Q: The target is the DUF4219 domain-containing protein from Pentapetalae, and the binder is an 80-residue minibinder.

Target sequence: MSSLAKQISVPIFSGQNYDYWAIKMKIYFQSQKLWDIVEEGVTLPEDSSTSSSAEKGKLENKKAKDSEALYYIQTAVADHIFPRISVATSAKEAWSILQKEYQGSAKVRIIKLQTLRRDFENMKMKDSETIDECYTKVRELVNQLKAYEEDILEKRVVEKLLISVTEKYDPIVTTIEETKDITTLTVTELVGSLEAYEKRRSRREENSLENAFQSKLNMRSQNSNRKEEKF

Starting binder sequence: GASEEEIKKFFKKFFKELKQFLKNQYDYARYWIRDIRRQLGDDGAEEADKQFLKQFLKPFRRQLRIFLRYYQEELEKLLQ

Structure prediction before any mutation:
Amino acid sequence: MSSLAKQISVPIFSGQNYDYWAIKMKIYFQSQKLWDIVEEGVTLPEDSSTSSSAEKGKLENKKAKDSEALYYIQTAVADHIFPRISVATSAKEAWSILQKEYQGSAKVRIIKLQTLRRDFENMKMKDSETIDECYTKVRELVNQLKAYEEDILEKRVVEKLLISVTEKYDPIVTTIEETKDITTLTVTELVGSLEAYEKRRSRREENSLENAFQSKLNMRSQNSNRKEEKF
Amino acid sequence: GASEEEIKKFFKKFFKELKQFLKNQYDYARYWIRDIRRQLGDDGAEEADKQFLKQFLKPFRRQLRIFLRYYQEELEKLLQ
Repeated sequence: MSSLAKQISVPIFSGQNYDYWAIKMKIYFQSQKLWDIVEEGVTLPEDSSTSSSAEKGKLENKKAKDSEALYYIQTAVADHIFPRISVATSAKEAWSILQKEYQGSAKVRIIKLQTLRRDFENMKMKDSETIDECYTKVRELVNQLKAYEEDILEKRVVEKLLISVTEKYDPIVTTIEETKDITTLTVTELVGSLEAYEKRRSRREENSLENAFQSKLNMRSQNSNRKEEKF
Repeated sequence: GASEEEIKKFFKKFFKELKQFLKNQYDYARYWIRDIRRQLGDDGAEEADKQFLKQFLKPFRRQLRIFLRYYQEELEKLLQ
């Protein structure tokens, strides 16, 4: 059972998360004794006519390792990446092409991650938002942070929601904090309680607006009658 | 419309890169066959042929298709 028969188990590089993929790929190459060829390449003698049979055999073994490493790099990339490295003449060249094209995105990744962290910390529910809309914003930020390999614990999401809802939810937030164990409260339970409260409150607001509208209609009707009487 | 010179440059690049791609595939196949025959000996020829088909020919056909489609799309862009 040789390494030539094995399928590589590293994730496929699709153009995102280069540093993660490169670390996994390097670890794989180290386990297969191929990293030296990728890092250093194969040095070809300028005049092979002076090489011994042993030196020629060692060179051929290095060329075989290089071809194997190059093949592994080419199979570890997504189809849209593959043409960029299909012409590489060595594993070192293929690796360098990917590094040059994608390692520079590390600064953009770091800046994006810092922006996402700031957005999460500063997120608040707007007065015009429903609980569902607010939770959707939080979920999207958590998912984006997870895509950059930063996991936000469910406990932290619960805490964030409790401090982020608008003041009109203070009664339900106070009740939850007094009656529930915040350390075990799930996001699903919290969002469900907030939505139930929101529906109850919305029904009260609808009734209040209906009463105010009826009062304005009565006033407008009275003013219209007064104009006709003055006439 | 692309100029005649732009079209010549495109096909020069395409054939240069196609040759290099085919050379890389040939080198991998050559070393793979050498190494698998050392491991299996003469009695393993049928198993070596099965592994060659699975490990080399099937991926080679896929990679060649991807390479050709990439250059087809680049040609379409050039001719717009």

A: All structures and binding effects discussed here are predicted by computation rather than measured in a laboratory.

Q: The first round changes tyrosine 31 to phenylalanine, in the binder's first helix. What happens?

A: The variant ranks about the same, so the starting design remains the parent sequence, the best so far and the one each round builds on. Phe31 loses the hydrogen bond to target Glu60 but still rests against Lys63 and Ala64, which suggests that the tyrosine hydroxyl adds little.

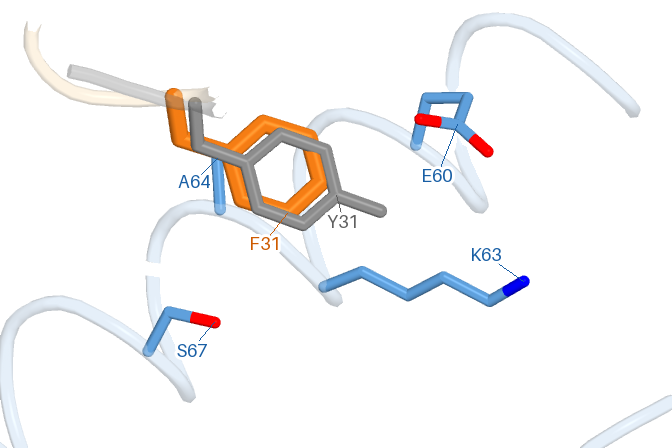
Tyrosine 31 to phenylalanine, with the old side chain in gray, the new one in orange, and target Glu60, Lys63, Ala64 and Ser67 in blue. The close-ups each come from a single predicted structure, whose polar contacts are dashed; only those that persist from model to model count as bonds in the text.

Q: What about glutamate 17 to asparagine, in the same helix?

A: This mutation is favored by the calculation and enters the parent sequence. Both side chains touch Val87 in a target loop, and binder Phe67 gains a contact with target Ser86. A shorter, uncharged residue may sit more comfortably beside the nonpolar valine.

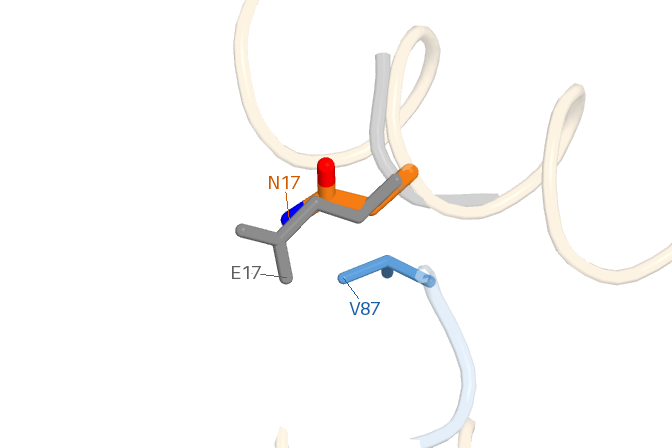
Glutamate 17 to asparagine, beside target Val87.

Q: How does tyrosine 28 to aspartate fare, also in the first helix?

A: It ranks far worse and is dropped. Tyr28 lies against Glu68 and Tyr71 on a target helix, whereas the aspartate variant cannot be placed reliably on the target. Losing the broad ring and bringing a negative charge near Glu68 are both plausible causes.

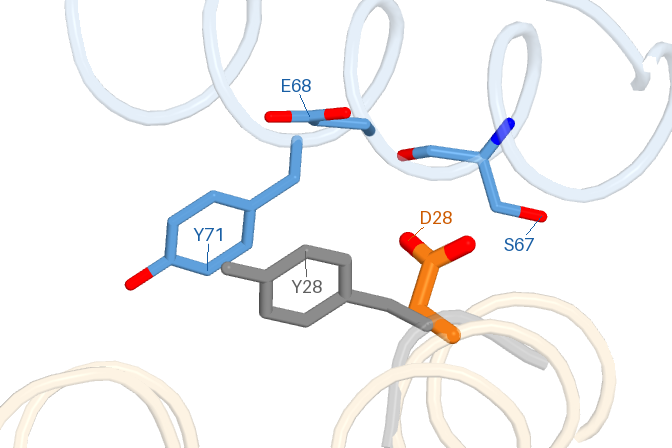
Tyrosine 28 to aspartate, overlaid on the parent's pose, with target Ser67, Glu68 and Tyr71.

Q: And asparagine 24 to aspartate, one helical turn away?

A: The calculation strongly disfavors it, so Asn24 stays. That residue touches target Leu70 and hydrogen bonds to the backbone of Ser86 and Ala88; with aspartate, no dependable binding arrangement emerges. Aspartate has nearly the same shape, but it is charged and lacks the amide's hydrogen bond donor, which the target loop probably needs.

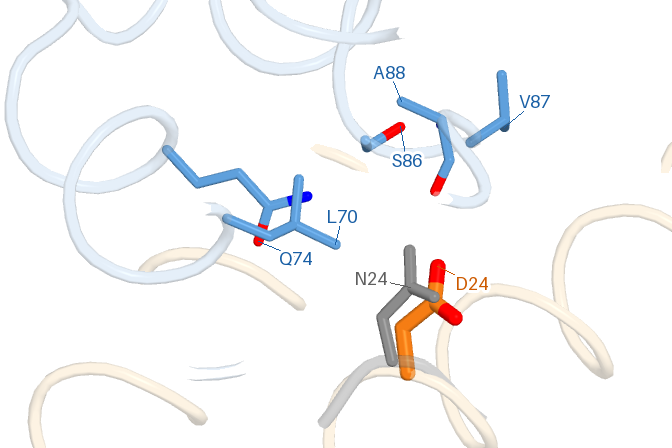
Asparagine 24 to aspartate, overlaid on the parent's pose, with target Leu70, Gln74, Ser86, Val87 and Ala88.

Q: What does aspartate 27 to lysine do in the first helix?

A: It is expected to hurt and is not kept. Asp27 only grazes target Ser67, and lysine only grazes Ser67 and Thr89. These faint contacts do not explain why reversing the charge carries a cost.

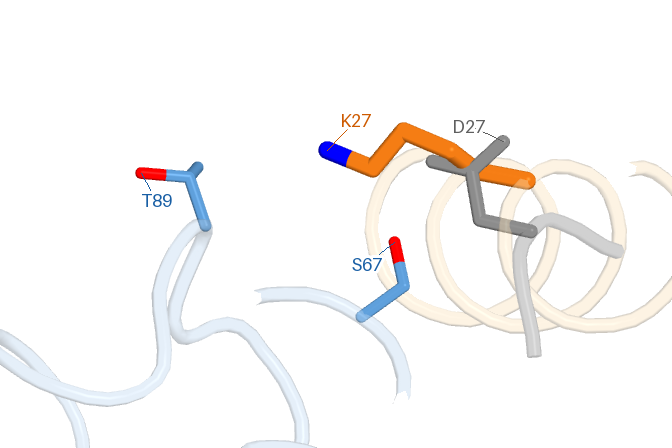
Aspartate 27 to lysine, near target Ser67 and Thr89.

Q: In the binder's second helix, what comes of phenylalanine 67 to proline?

A: The variant underperforms badly in silico, and the parent sequence stands. Phe67 leans on target Ser86, while the proline variant has no trustworthy placement. Proline removes the aromatic ring and cannot donate a backbone hydrogen bond, so it may also distort the helix.

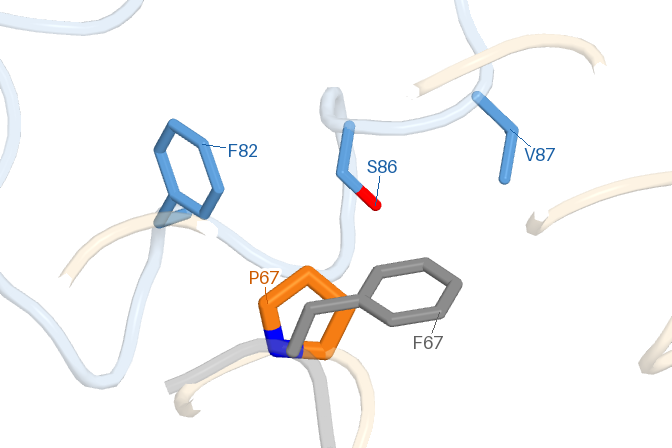
Phenylalanine 67 to proline, with target Phe82, Ser86 and Val87.

Q: The next round pairs glutamine 25 to methionine in the first helix with glutamine 63 to methionine in the second. What is the result?

A: The pair ranks better, and both mutations join the parent sequence. Gln25 hardly reaches target Gln74, whereas Met25 settles against target Tyr71. Met63 keeps the glutamine's contact with target Phe82 and adds Tyr71, Gln74 and Thr75. Flexible, nonpolar side chains seem to suit this aromatic patch, though neither mutation can be credited alone.

Elsewhere, binder Phe56 now touches Tyr71 and makes a backbone hydrogen bond to it, while binder Gln55 loses its own. Binder Asn24 gives up its bond to target Ser86.

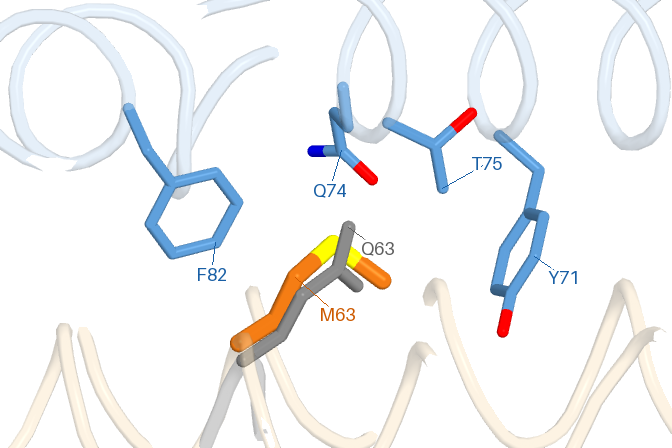
Glutamine 63 to methionine, with target Tyr71, Gln74, Thr75 and Phe82.

Q: How about glutamine 39 to asparagine, toward the end of the first helix?

A: The ranking is essentially unchanged, so Gln39 remains. Glutamine touches target Leu4, and the shorter asparagine makes no lasting contact with the target. That contact appears dispensable.

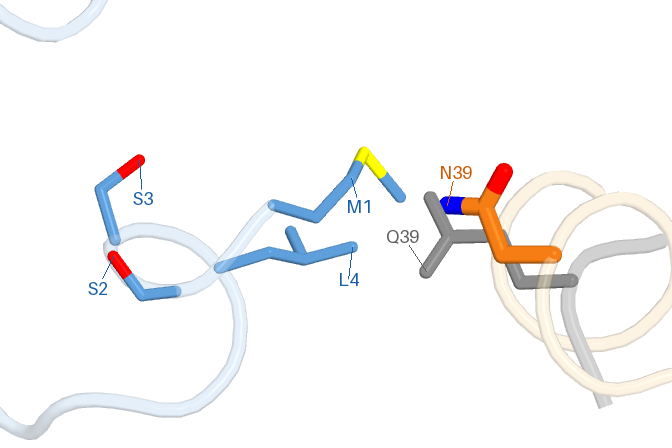
Glutamine 39 to asparagine, near target Met1, Ser2, Ser3 and Leu4.

Q: What happens with tyrosine 28 to tryptophan?

A: Tryptophan is disfavored by the calculation and set aside. It meets the same target residues that tyrosine now does, Ser67, Glu68 and Tyr71, and the hydrogen bonds from binder Asn24 to target Ser86 and binder Gln55 to target Tyr71 even return. The contacts do not account for the decline, though the larger ring may fit less well.

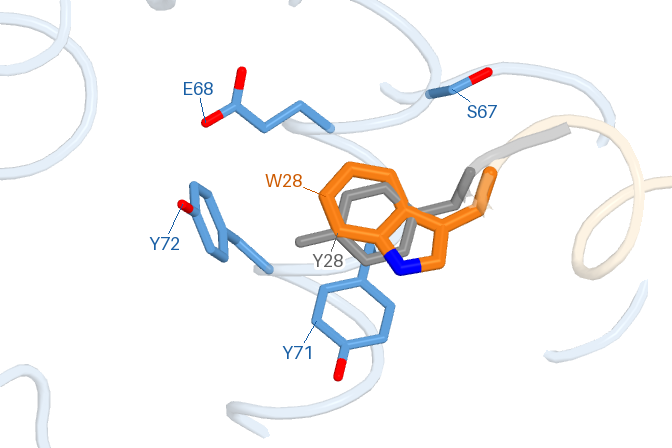
Tyrosine 28 to tryptophan, with target Ser67, Glu68, Tyr71 and Tyr72.

Q: And tyrosine 70 to methionine, in the second helix?

A: It is expected neither to help nor to hurt, and Tyr70 is retained. Either side chain lies against target Pro83, so nonpolar surface seems sufficient there, with or without a ring.

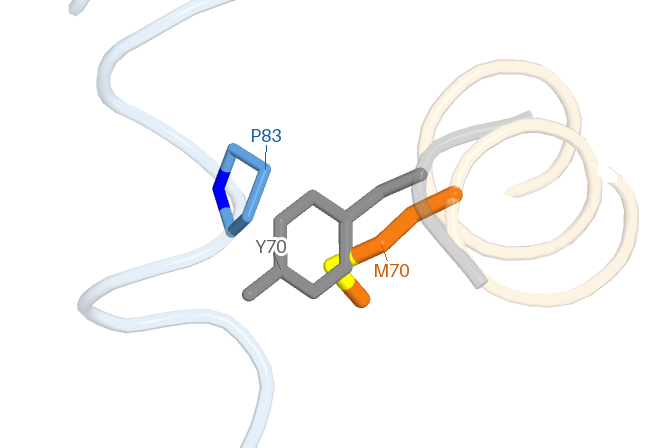
Tyrosine 70 to methionine, beside target Pro83.

Q: How do asparagine 17 to arginine and phenylalanine 67 to methionine fare together?

A: They rank far worse, and neither is carried forward. Arg17 still contacts target Val87, but Met67 only brushes target Phe82 and Ser86, where phenylalanine sits against Ser86. Looser packing or a long, charged residue beside the valine could be responsible; this round cannot separate them.

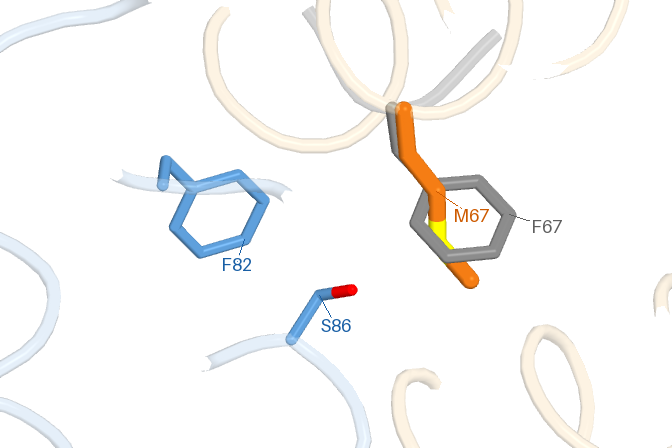
Phenylalanine 67 to methionine, with target Phe82 and Ser86.

Q: What about proline 59 to leucine, within the second helix?

A: Leucine underperforms in silico, so Pro59 stays. Both residues touch target Tyr71, but with leucine, binder Met25 and Phe56 lose their hold on it. Hydrogen bonds gained from binder Asn24 to target Ser86, and from binder Arg34 and Arg38 to target Asn61, apparently do not compensate. Although proline often disrupts helices, here it may shape the backbone around Tyr71.

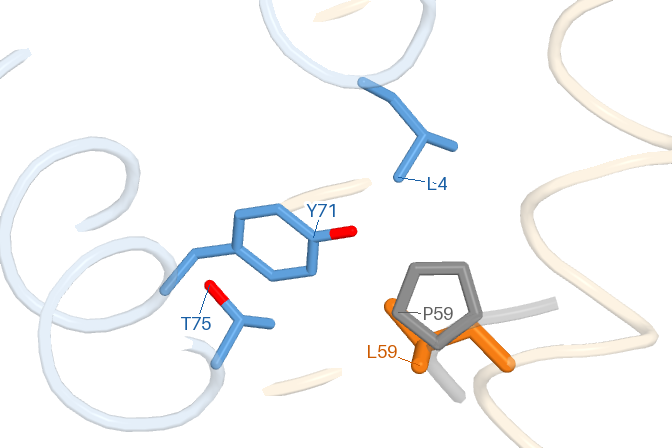
Proline 59 to leucine, with target Leu4, Tyr71 and Thr75.

Q: Nearby in that helix, what does phenylalanine 56 to methionine do?

A: The calculation has no clear preference, leaving the parent sequence as it is. Met56 loses both the packing and the backbone hydrogen bond with target Tyr71, while binder Arg34 and Arg38 gain hydrogen bonds to target Asn61. These changes may offset each other, or Phe56 may contribute little.

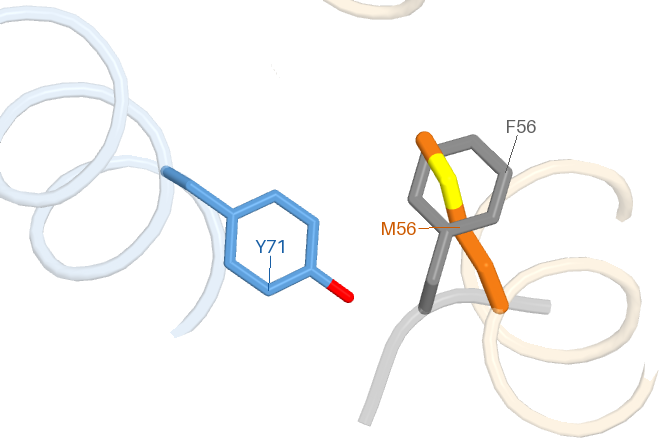
Phenylalanine 56 to methionine, near target Tyr71.

Q: Back in the first helix, how does tryptophan 32 to glutamine compare?

A: It outperforms the parent sequence in silico and is adopted. Trp32 has no stable target contact at this stage, and glutamine just skims target Glu68. Binder Arg34 and Arg38 gain hydrogen bonds to target Asn61, while binder Phe56 loses its backbone bond to target Tyr71. Those arginine bonds also appear in variants that do not improve, so the benefit may instead come from replacing a bulky, idle hydrophobic group with a polar one.

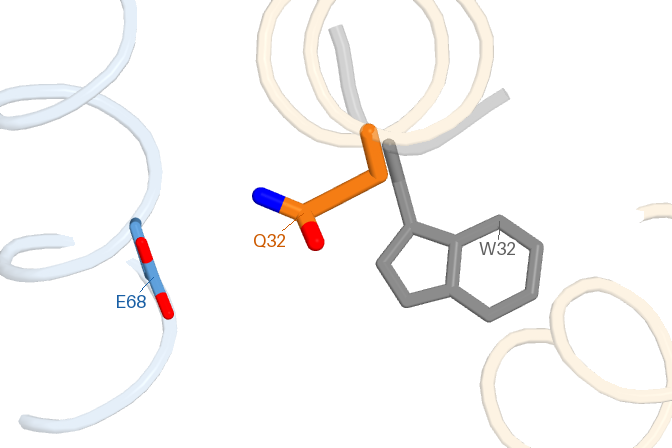
Tryptophan 32 to glutamine, near target Glu68.

Q: What follows from tyrosine 31 to isoleucine combined with phenylalanine 60 to histidine, one in each helix?

A: The combination is expected to hurt greatly and is discarded. In the parent, Tyr31 engages target Glu60, Lys63 and Ala64, and Phe60 scarcely meets target Tyr71; the variant's position on the target is uncertain. Branched isoleucine may be a poor substitute for a flat ring, or polar histidine may unsettle the binder's own packing.

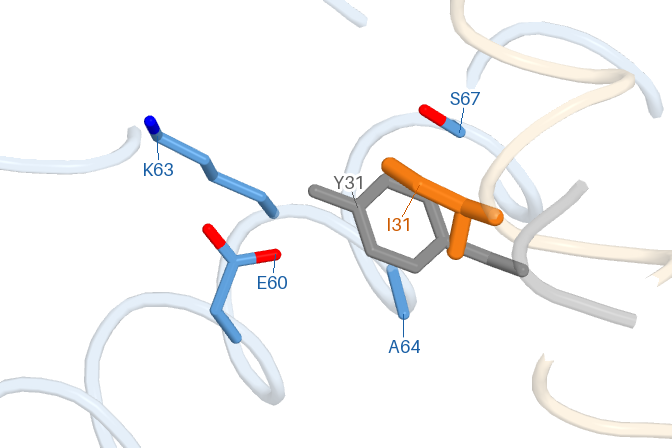
Tyrosine 31 to isoleucine, with target Glu60, Lys63, Ala64 and Ser67.

Q: And isoleucine 66 to phenylalanine, in the second helix?

A: That ranks worse, so Ile66 is kept. Isoleucine nestles against target Asp79, Phe82 and Pro83, while phenylalanine retains only Asp79. The larger, rigid ring probably cannot settle into the same space.

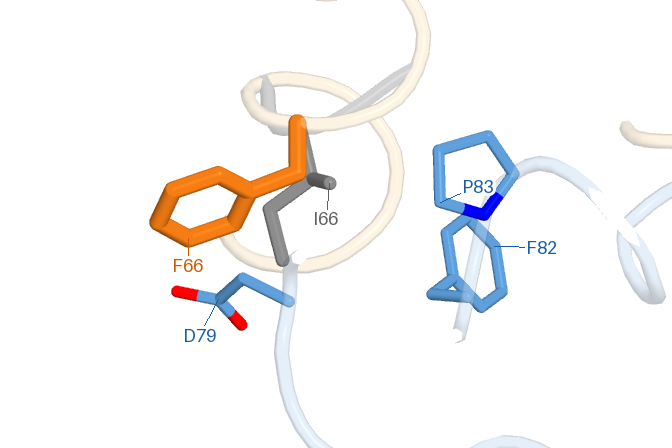
Isoleucine 66 to phenylalanine, with target Asp79, Phe82 and Pro83.

Q: What is the effect of methionine 25 to glycine together with tyrosine 28 to histidine?

A: The pair is heavily disfavored by the calculation, and both are dropped. Gly25 loses the contact with target Tyr71. His28 still touches Tyr71 and hydrogen bonds to target Ser67, but no longer lies against Glu68.

Binder Phe56, Pro59 and Phe60 gain interactions with Tyr71, yet binder Asn24, Arg34 and Ile66 lose theirs with target Leu70, Asn61 and Pro83, respectively. Smaller side chains and glycine's tendency to loosen helices may both matter, but the blame cannot be assigned to either mutation.

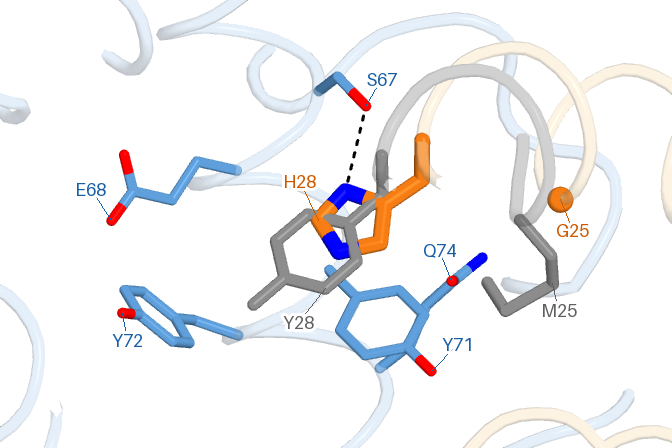
Tyrosine 28 to histidine and methionine 25 to glycine, with target Ser67, Glu68, Tyr71, Tyr72 and Gln74.

Q: How does tyrosine 31 to phenylalanine fare in the current parent sequence?

A: Again it ranks about level, and Tyr31 remains. The ring keeps its contacts with target Lys63 and Ala64 while the hydrogen bond to Glu60 disappears, reinforcing the inference that the hydroxyl is optional.

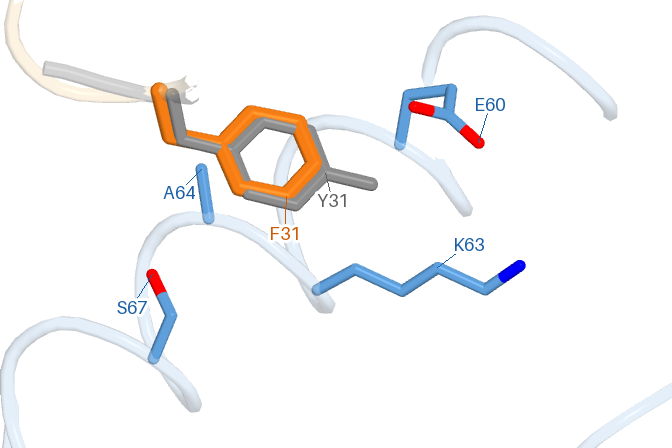
Tyrosine 31 to phenylalanine, with target Glu60, Lys63, Ala64 and Ser67.

Q: Which design ranks best overall?

A: It combines glutamate 17 to asparagine, glutamine 25 to methionine, tryptophan 32 to glutamine and glutamine 63 to methionine. It ranks far better than the start, and its interface is predicted with confidence.

Its sequence is: GASEEEIKKFFKKFFKNLKQFLKNMYDYARYQIRDIRRQLGDDGAEEADKQFLKQFLKPFRRMLRIFLRYYQEELEKLLQ

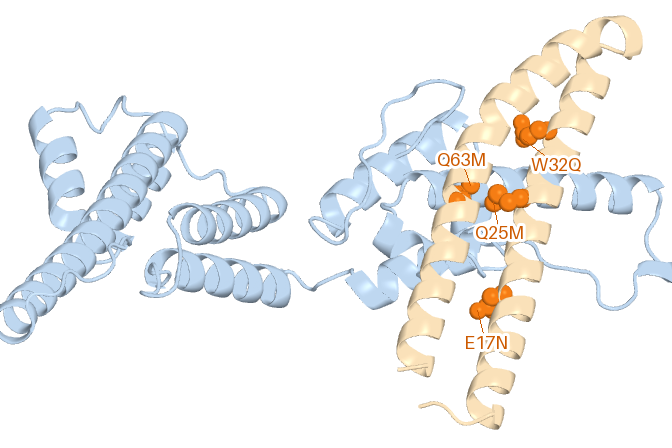
The whole final complex, with the target in pale blue, the binder in pale orange and the side chains that differ from the start as orange spheres.

Q: What does this target want from a binder?

A: The predictions favor well-fitted, largely nonpolar packing around target Tyr71 and Phe82. Binder Tyr28 and Met25 meet Tyr71, Phe21 and Ile66 meet Phe82, and Met63 spans both, although the methionines are supported only as a pair. Along the target loop from Ser86 to Ala88, the predictions favor neutral amides at binder positions 17 and 24 and phenylalanine at 67. They also prefer glutamine to tryptophan at 32 and proline to leucine at 59.

There is more freedom elsewhere in the binder: position 31 accepts tyrosine or phenylalanine, 39 accepts asparagine, and 56 and 70 accept methionine. Binder Arg62 forms a modelled salt bridge with target Asp79, but no round tests its worth.

The calculation argues against aspartate at 24 or 28, lysine at 27, proline at 67, and extra bulk at 28 or 66. It also disfavors Arg17 with Met67, Ile31 with His60, and Gly25 with His28, each judged only in combination. Overall, predicted binding seems to depend more on side chains that fit the target's surface than on added hydrogen bonds.